Student: Which surface does this minibinder cover on its target, an HMA domain-containing protein from Amygdaloideae?

Target sequence: MQQKIVIKVQLTSENCRTKALKIAAEAKGVSNVCIDVEKAEVEVIGVGVDAVSLAKSLEKQLGFASIVSVGEVKKTRGARASHSNSMDIKLYSLSTL

Starting binder: QLHFNFDLNISKEDAKILRSYVKEALENDVEKYAKQIDELLKSKFGMKEGIFKSEGDYSSEDIRVVLEVILKKTEKIIESQ

Predicted structure:
Amino acid sequence: MQQKIVIKVQLTSENCRTKALKIAAEAKGVSNVCIDVEKAEVEVIGVGVDAVSLAKSLEKQLGFASIVSVGEVKKTRGARASHSNSMDIKLYSLSTL
Amino acid sequence: QLHFNFDLNISKEDAKILRSYVKEALENDVEKYAKQIDELLKSKFGMKEGIFKSEGDYSSEDIRVVLEVILKKTEKIIESQ
């Protein structure tokens, strides 16, 4: 269903980062892009994403690209807006009229 | 780490409004309008997250590339039947 693809790349300049961003964002099926400059990784999340085609496009523009992982991502169940309901003892102040 | 959300879950009518904001940003100042666009998506269009998910600084070139892709996706929503 939803995939997470991580690709190791060369990010030697801001221009390279912007190229990587454009290529990943324009790839068919991509809904999210994450770029980690320190790890030199591009991560995409999407549906029906062709990981091999994406890696080839990145390689052509950046000089190096290697698929690190391809996996399925399960959407989180609706996260509750949970307030911690741990034992909070609240003092009630009641105005009696 | 830079994180971008391209998943627009908005109505056709809201997409027409978004298109206008994105075009204005691309014509004038992408950095100035990026925050306004995220606020529009979250506060008026009911999206849980905006486009620009990281707290770090985004370069003008990165914002421009993202908004150009967003414009294309927005136009596809408007053209859908």

Tutor: It covers a strand edge and the neighboring helix. The binder's first strand and following loop pair with the backbone of target S31, V33 and I35, while its third helix lies along target R17 to E26. All structures and binding outcomes here are predictions, with nothing measured.

Student: The starting design is our running best. What do F4V and N5Y do to it?

Tutor: That candidate scores far below it. V4 keeps the contacts with target L21 and V33, and Y5 reaches target N32, D88 and K90. But the binder shifts, and its F6 and V66 lose packing. The smaller valine may fill the interface less well, though neither mutation is tested alone.

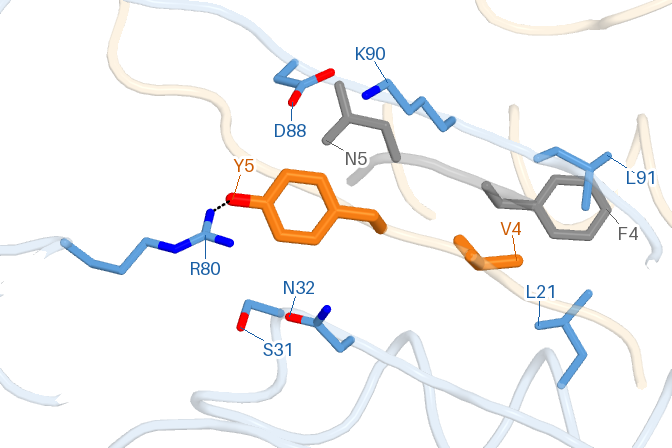
F4V and N5Y near target L21, N32, D88 and K90, with old side chains gray, new ones orange and target residues blue. Here and below, any dashes link polar atoms that lie close in one sampled model; the description keeps to bonds found in a majority of the models.

Student: What about Q1N with D62F?

Tutor: The pair scores far below the running best. N1 keeps target D36 but loses C34. In the third helix, F62 packs against target E14, R17, T18 and L21, but cannot make aspartate's salt bridge to R17 or hydrogen bond to T18. A greasy ring may suit that partly charged patch poorly.

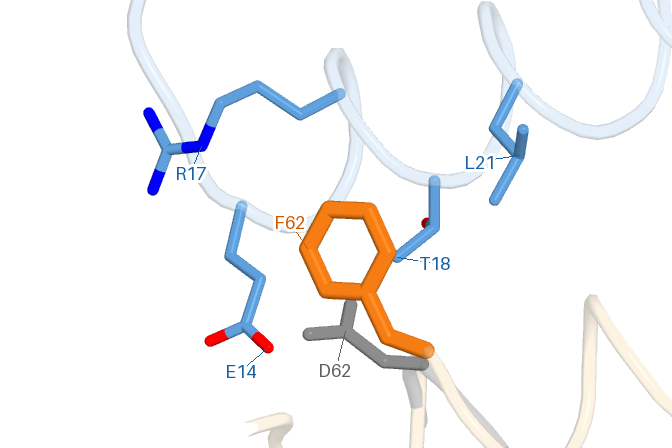
D62F beside target E14, R17, T18 and L21.

Student: And L2G, H3K, F4L and D62N?

Tutor: Together they score far below the running best, with no reliable placement on the target. Three alter the pairing strand, where glycine adds flexibility and H3's hydrogen bond to target N32 is at stake. D62N removes the charge facing target R17. Any could contribute.

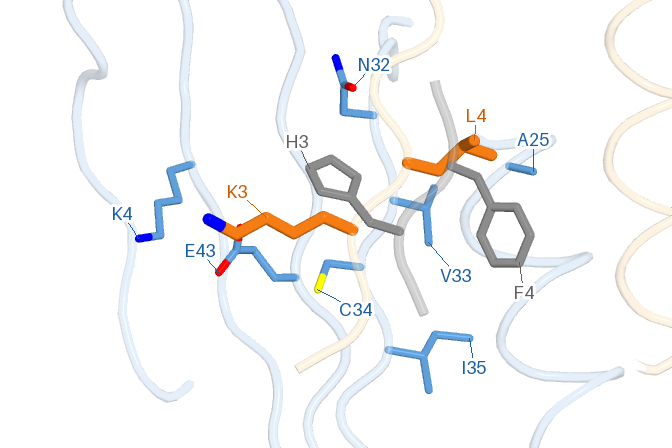
F4L and H3K near target N32, V33 and C34.

Student: How do D62E and V65W fare?

Tutor: They score far below the running best, and the binding arrangement is uncertain. Glutamate retains the charge with a longer reach. Tryptophan might crowd the spot where V65 fits against target T18 and K22, but that is an inference.

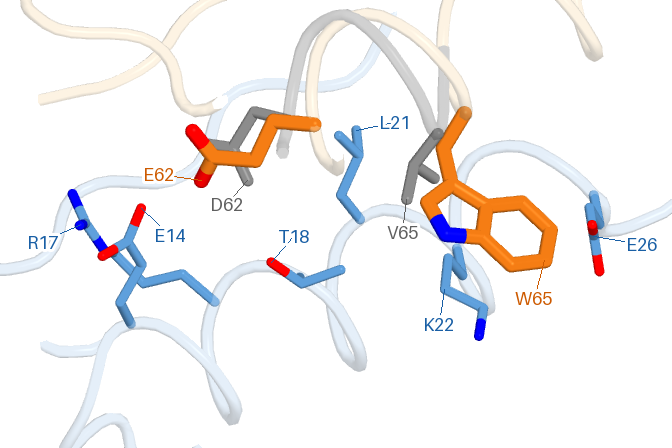
D62E and V65W near target R17, T18, L21 and K22.

Student: Suppose we combine Q1F, D7F, D62E and K72L.

Tutor: This candidate scores far below the running best. F1 keeps only target C34, F7 loses the backbone bond to target S31, and E62 finds no steady partner. L72 touches target E26 without lysine's salt bridge. Polar anchors go on both strand and helix, plausibly at a cost.

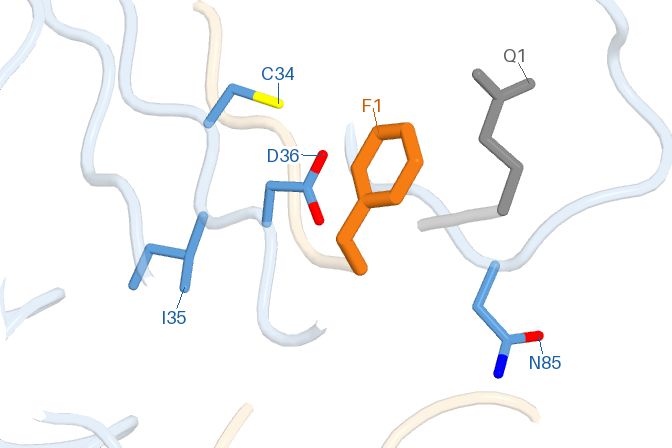
Q1F near target C34, I35 and D36.

Student: What happens with L2F, N5Q, D62E and K73I?

Tutor: They score far below the running best and yield no trustworthy complex. N5 and K73 hardly touch the target, whereas L2 bonds to the backbone of target I35 and D62 pairs with target R17. The contacts cannot single out a cause.

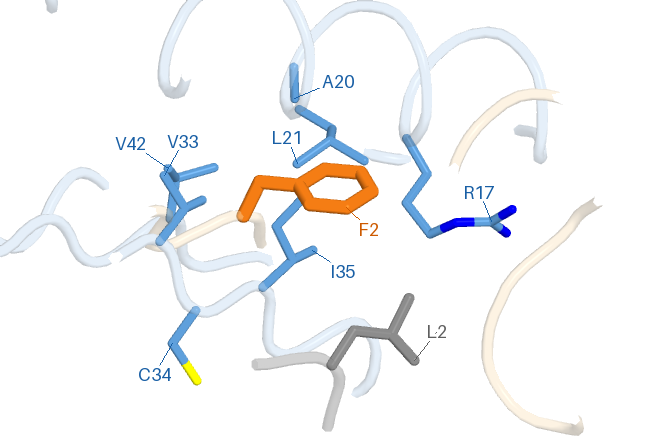
L2F near target L21, V33 and I35.

Student: And F4V with F6V?

Tutor: Swapping both rings scores far below the running best. The backbone bonds to target V33 and S31 survive, but V6 gives up packing on target A25, S31 and V33 and meets I89 instead. This suggests that strand pairing also needs side-chain bulk beside it.

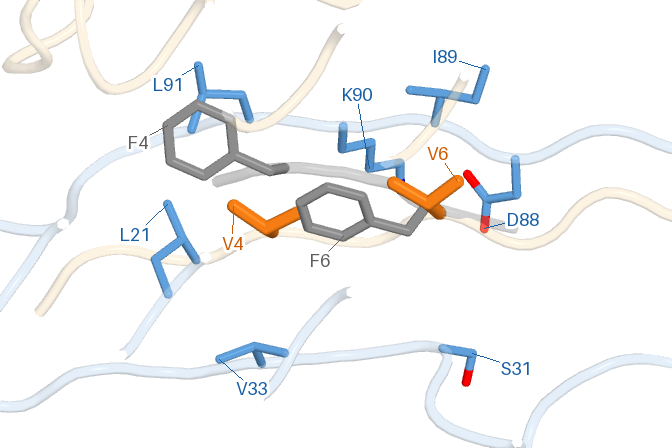
F4V and F6V near target L21, S31, V33 and I89.

Student: What do F6R and D62F give?

Tutor: A candidate that scores far below the running best, without a dependable pose. Arginine brings charge to the nonpolar patch at target A25 and V33, while phenylalanine removes the partner of target R17. Both look chemically mismatched.

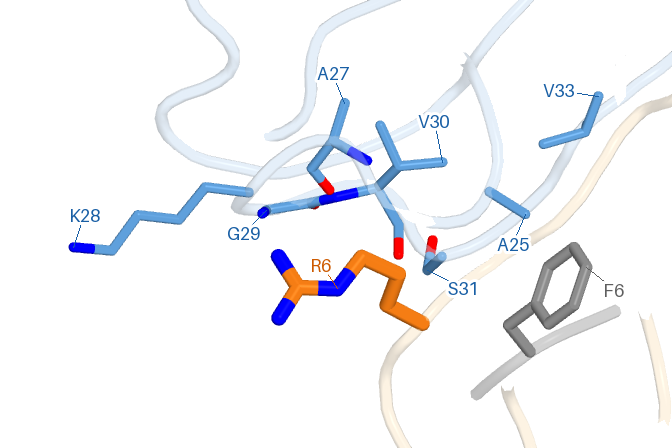
F6R near target A25, S31 and V33.

Student: How about L2E, N5E, D62W and V65W?

Tutor: The set scores far below the running best, and its position is unresolved. Two acids enter the strand that pairs with target I35, and two large rings replace compact residues facing target T18. Crowding is possible, but unproven.

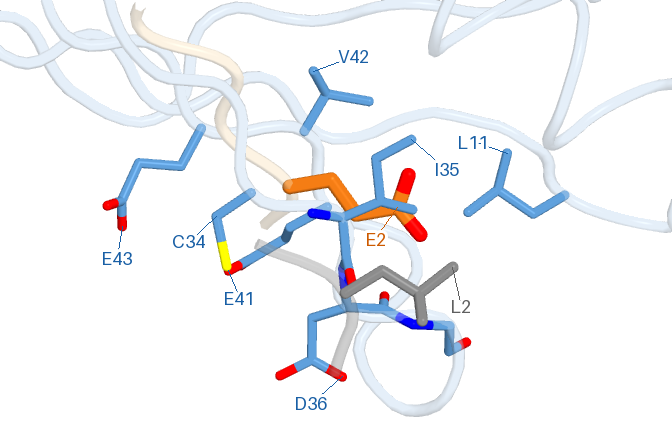
L2E near target C34, I35 and D36.

Student: Where do L2Y, F6V, S59Q and D62Q land?

Tutor: They score far below the running best, with no convincing docking. Binder S59 and D62, which both hold target R17, change together, while F6 loses the ring that covers target A25. The damage could come from either side.

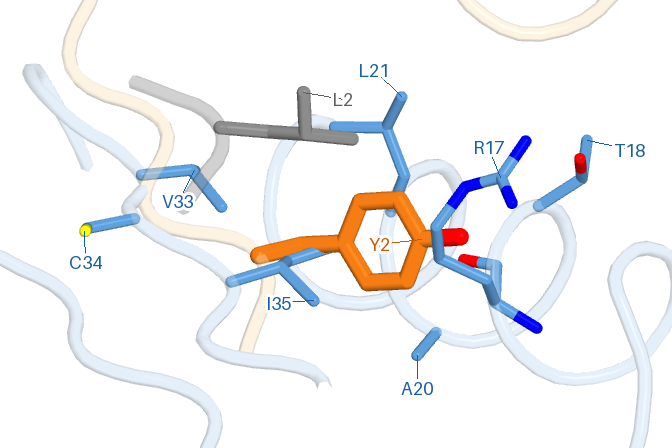
L2Y near target R17, L21 and I35.

Student: And H3L, F4I, D62V and V69N?

Tutor: Again the candidate scores far below the running best and has no settled pose. Nonpolar side chains replace the polar partners of target N32 and R17, F4 shrinks beside target L21, and a polar amide replaces the valine on target A25. Several chemical matches are probably spoiled.

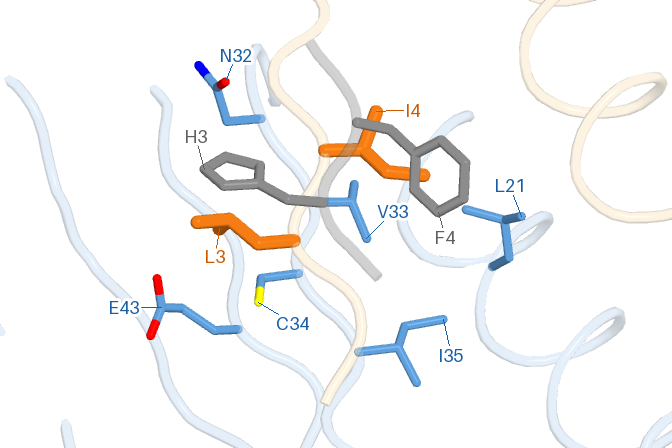
F4I and H3L near target L21, N32 and C34.

Student: What about Q1P, Q36F, D57P and D62E?

Tutor: This candidate scores above the running best and takes its place. P1 still packs on target D36, while binder positions 36 and 57 have no steady target contact before or after. E62 loses the salt bridge to target R17 and sits near the like-charged E14. As the binder shifts, its S59 switches from target R17 to E14, and its F6 and V65 gain packing on target L21.

That packing may help, and prolines may stiffen the loops. D62E also appears in losing candidates, so it earns no individual credit, but the R17 bridge seems dispensable here.

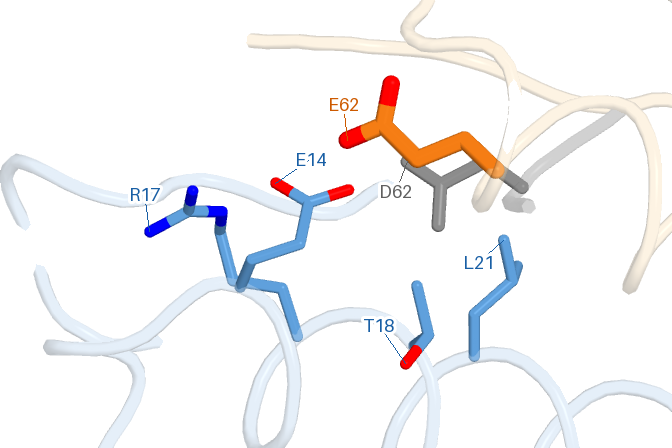
D62E beside target E14, R17, T18 and L21.

Student: With those four carried forward, what do K53S and E55D do?

Tutor: They score above the running best, so both stay. K53 only grazes target N32, and neither new loop residue contacts the target steadily. Binder E62 takes over from V65 in packing on target L21. The contacts do not explain the gain, though a change in loop shape might.

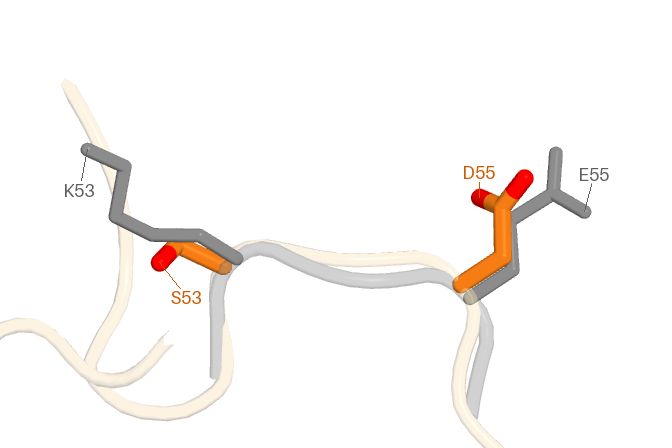
K53S and E55D, with no target residue close enough to draw.

Student: On that new design, how do L2R, K48E, E49A and V69P do?

Tutor: They score far below the running best. R2 keeps the backbone bond to target I35, and position 48 remains peripheral. A49 loses a hydrogen bond to target N32. P69 keeps target A25 but loses E26, as does binder K72. Proline may distort the third helix and displace that salt bridge.

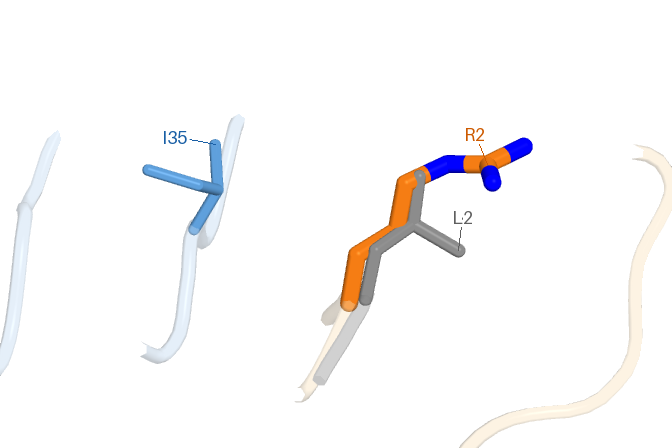
L2R beside target I35.

Student: And P1E, H3Y, F6R and Y33G?

Tutor: That combination scores far below the running best, leaving no credible pose. P1 and H3 normally pack on target C34, and F6R again puts charge by target A25 and V33. Binder Y33 has no steady target contact, but glycine could weaken its helix.

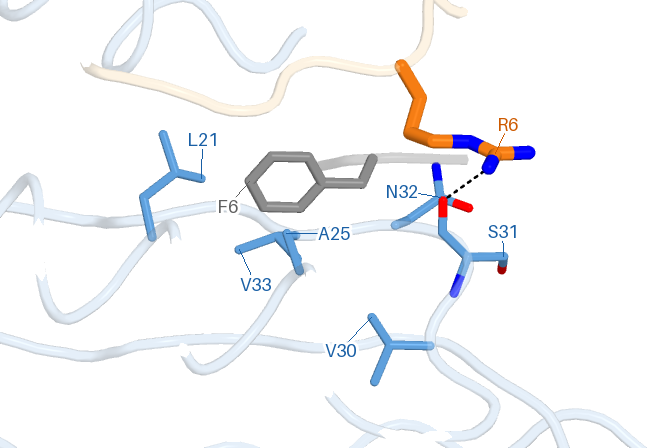
F6R near target L21, A25 and V33.

Student: What follows from F4L, D7H, Y33I and G46W?

Tutor: The candidate scores far below the running best. L4 retains target L21 and V33, but H7 loses the backbone bond to target S31, perhaps loosening the pairing. I33 and W46 make no steady target contact. Binder E62 gains a salt bridge to target R17, which is not enough to compensate.

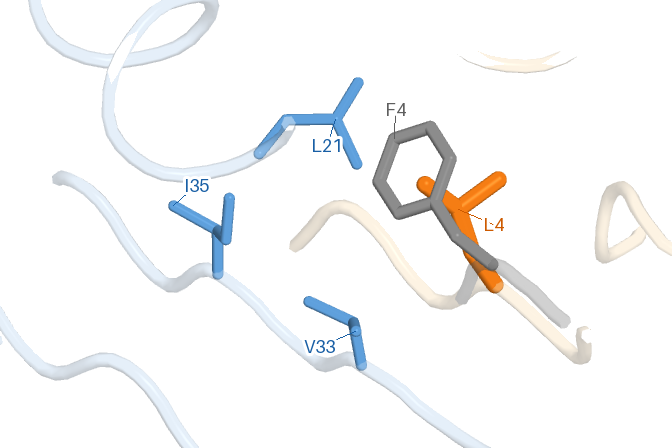
F4L beside target L21, V33 and I35.

Student: How about I10Y and L40M?

Tutor: These two score far below the running best. Neither the loop position nor the second-helix position holds the target, before or after, yet the pose moves. The contacts offer no explanation; disturbed packing inside the binder is one possibility.

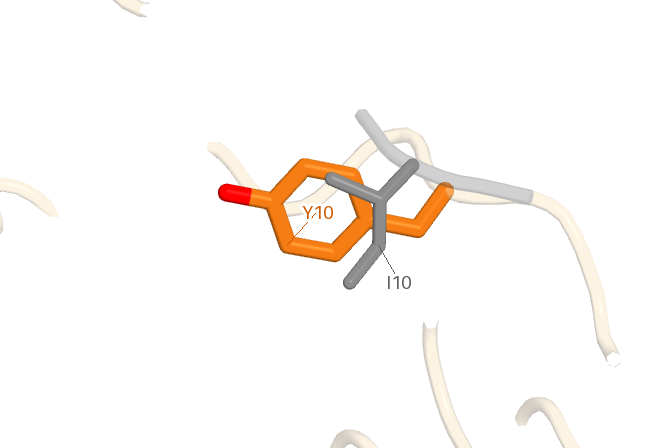
I10Y, with no target residue close enough to draw.

Student: And D7Y, K44Y, G46Y and V65L?

Tutor: They score below the running best. Y7 keeps target S31 and adds R77, while Y44 and Y46 newly reach target I89 and N85. L65 adds target L21 to T18 and K22. The extra contact brings no predicted benefit, for reasons that are unclear.

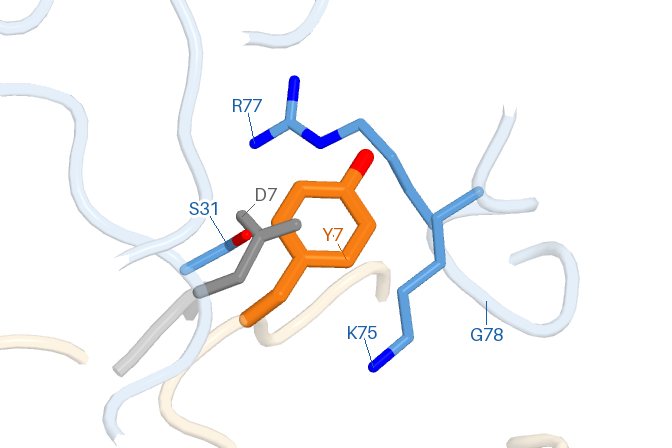
D7Y near target S31 and R77.

Student: What do K44E and E61R do?

Tutor: They score about level with the running best, which stays. Position 44 still lacks a steady target contact. E61 only brushes target E14 and T18, whereas R61 packs on E14 and hydrogen bonds to target N15. Arginine suits an acidic neighbor, but the pair shows no net gain.

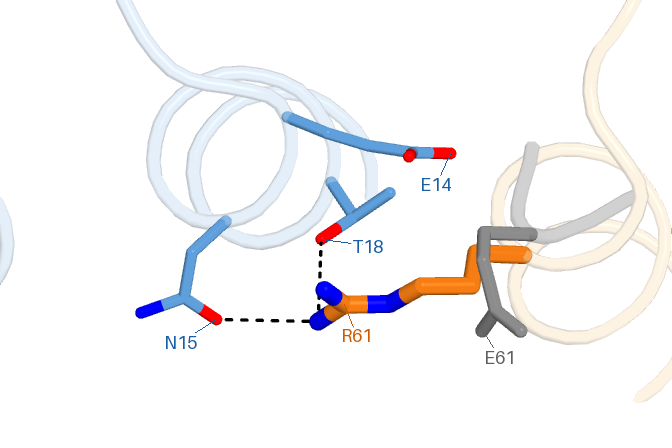
E61R near target E14, N15 and T18.

Student: Which design is best overall?

Tutor: The one carrying Q1P, Q36F, K53S, E55D, D57P and D62E. It scores far above the start, with a confidently predicted interface in which binder F36 now also packs on target Y92.

Final binder: PLHFNFDLNISKEDAKILRSYVKEALENDVEKYAKFIDELLKSKFGMKEGIFSSDGPYSSEEIRVVLEVILKKTEKIIESQ

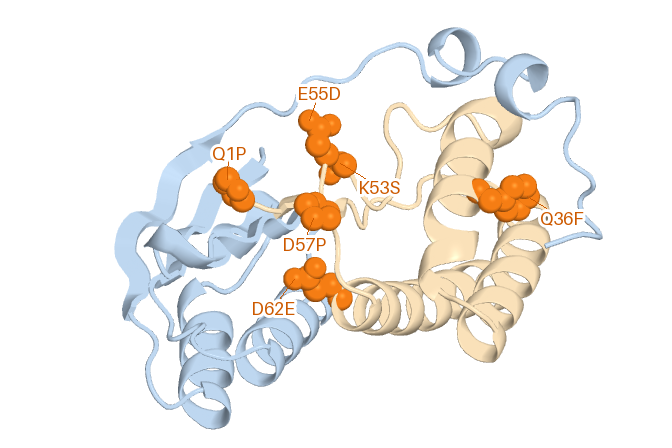
The whole final complex, with the target pale blue, the binder pale orange and side chains that differ from the start as orange spheres.

Student: So what does this target want from a binder?

Tutor: The predictions favor backbone pairing from binder positions 2, 4, 6 and 7 to target I35, V33 and S31, backed by phenylalanines at 4 and 6 covering target L21, A25 and V33. Along the helix, they favor compact nonpolar side chains at binder 65, 66 and 69, facing target T18, L21, K22 and A25. At the margins, the best design pairs binder K72 with target E26, E49 with target N32 and S59 with target E14, and keeps an acid at 62, though without a salt bridge.

They disfavor candidates with smaller residues at binder 4 or 6, arginine at 6, large rings at 62 or 65, or proline at 69. Because every mutation comes with others, these are tendencies. Extra contacts alone do not ensure better predicted binding, and positions away from the interface deserve care too.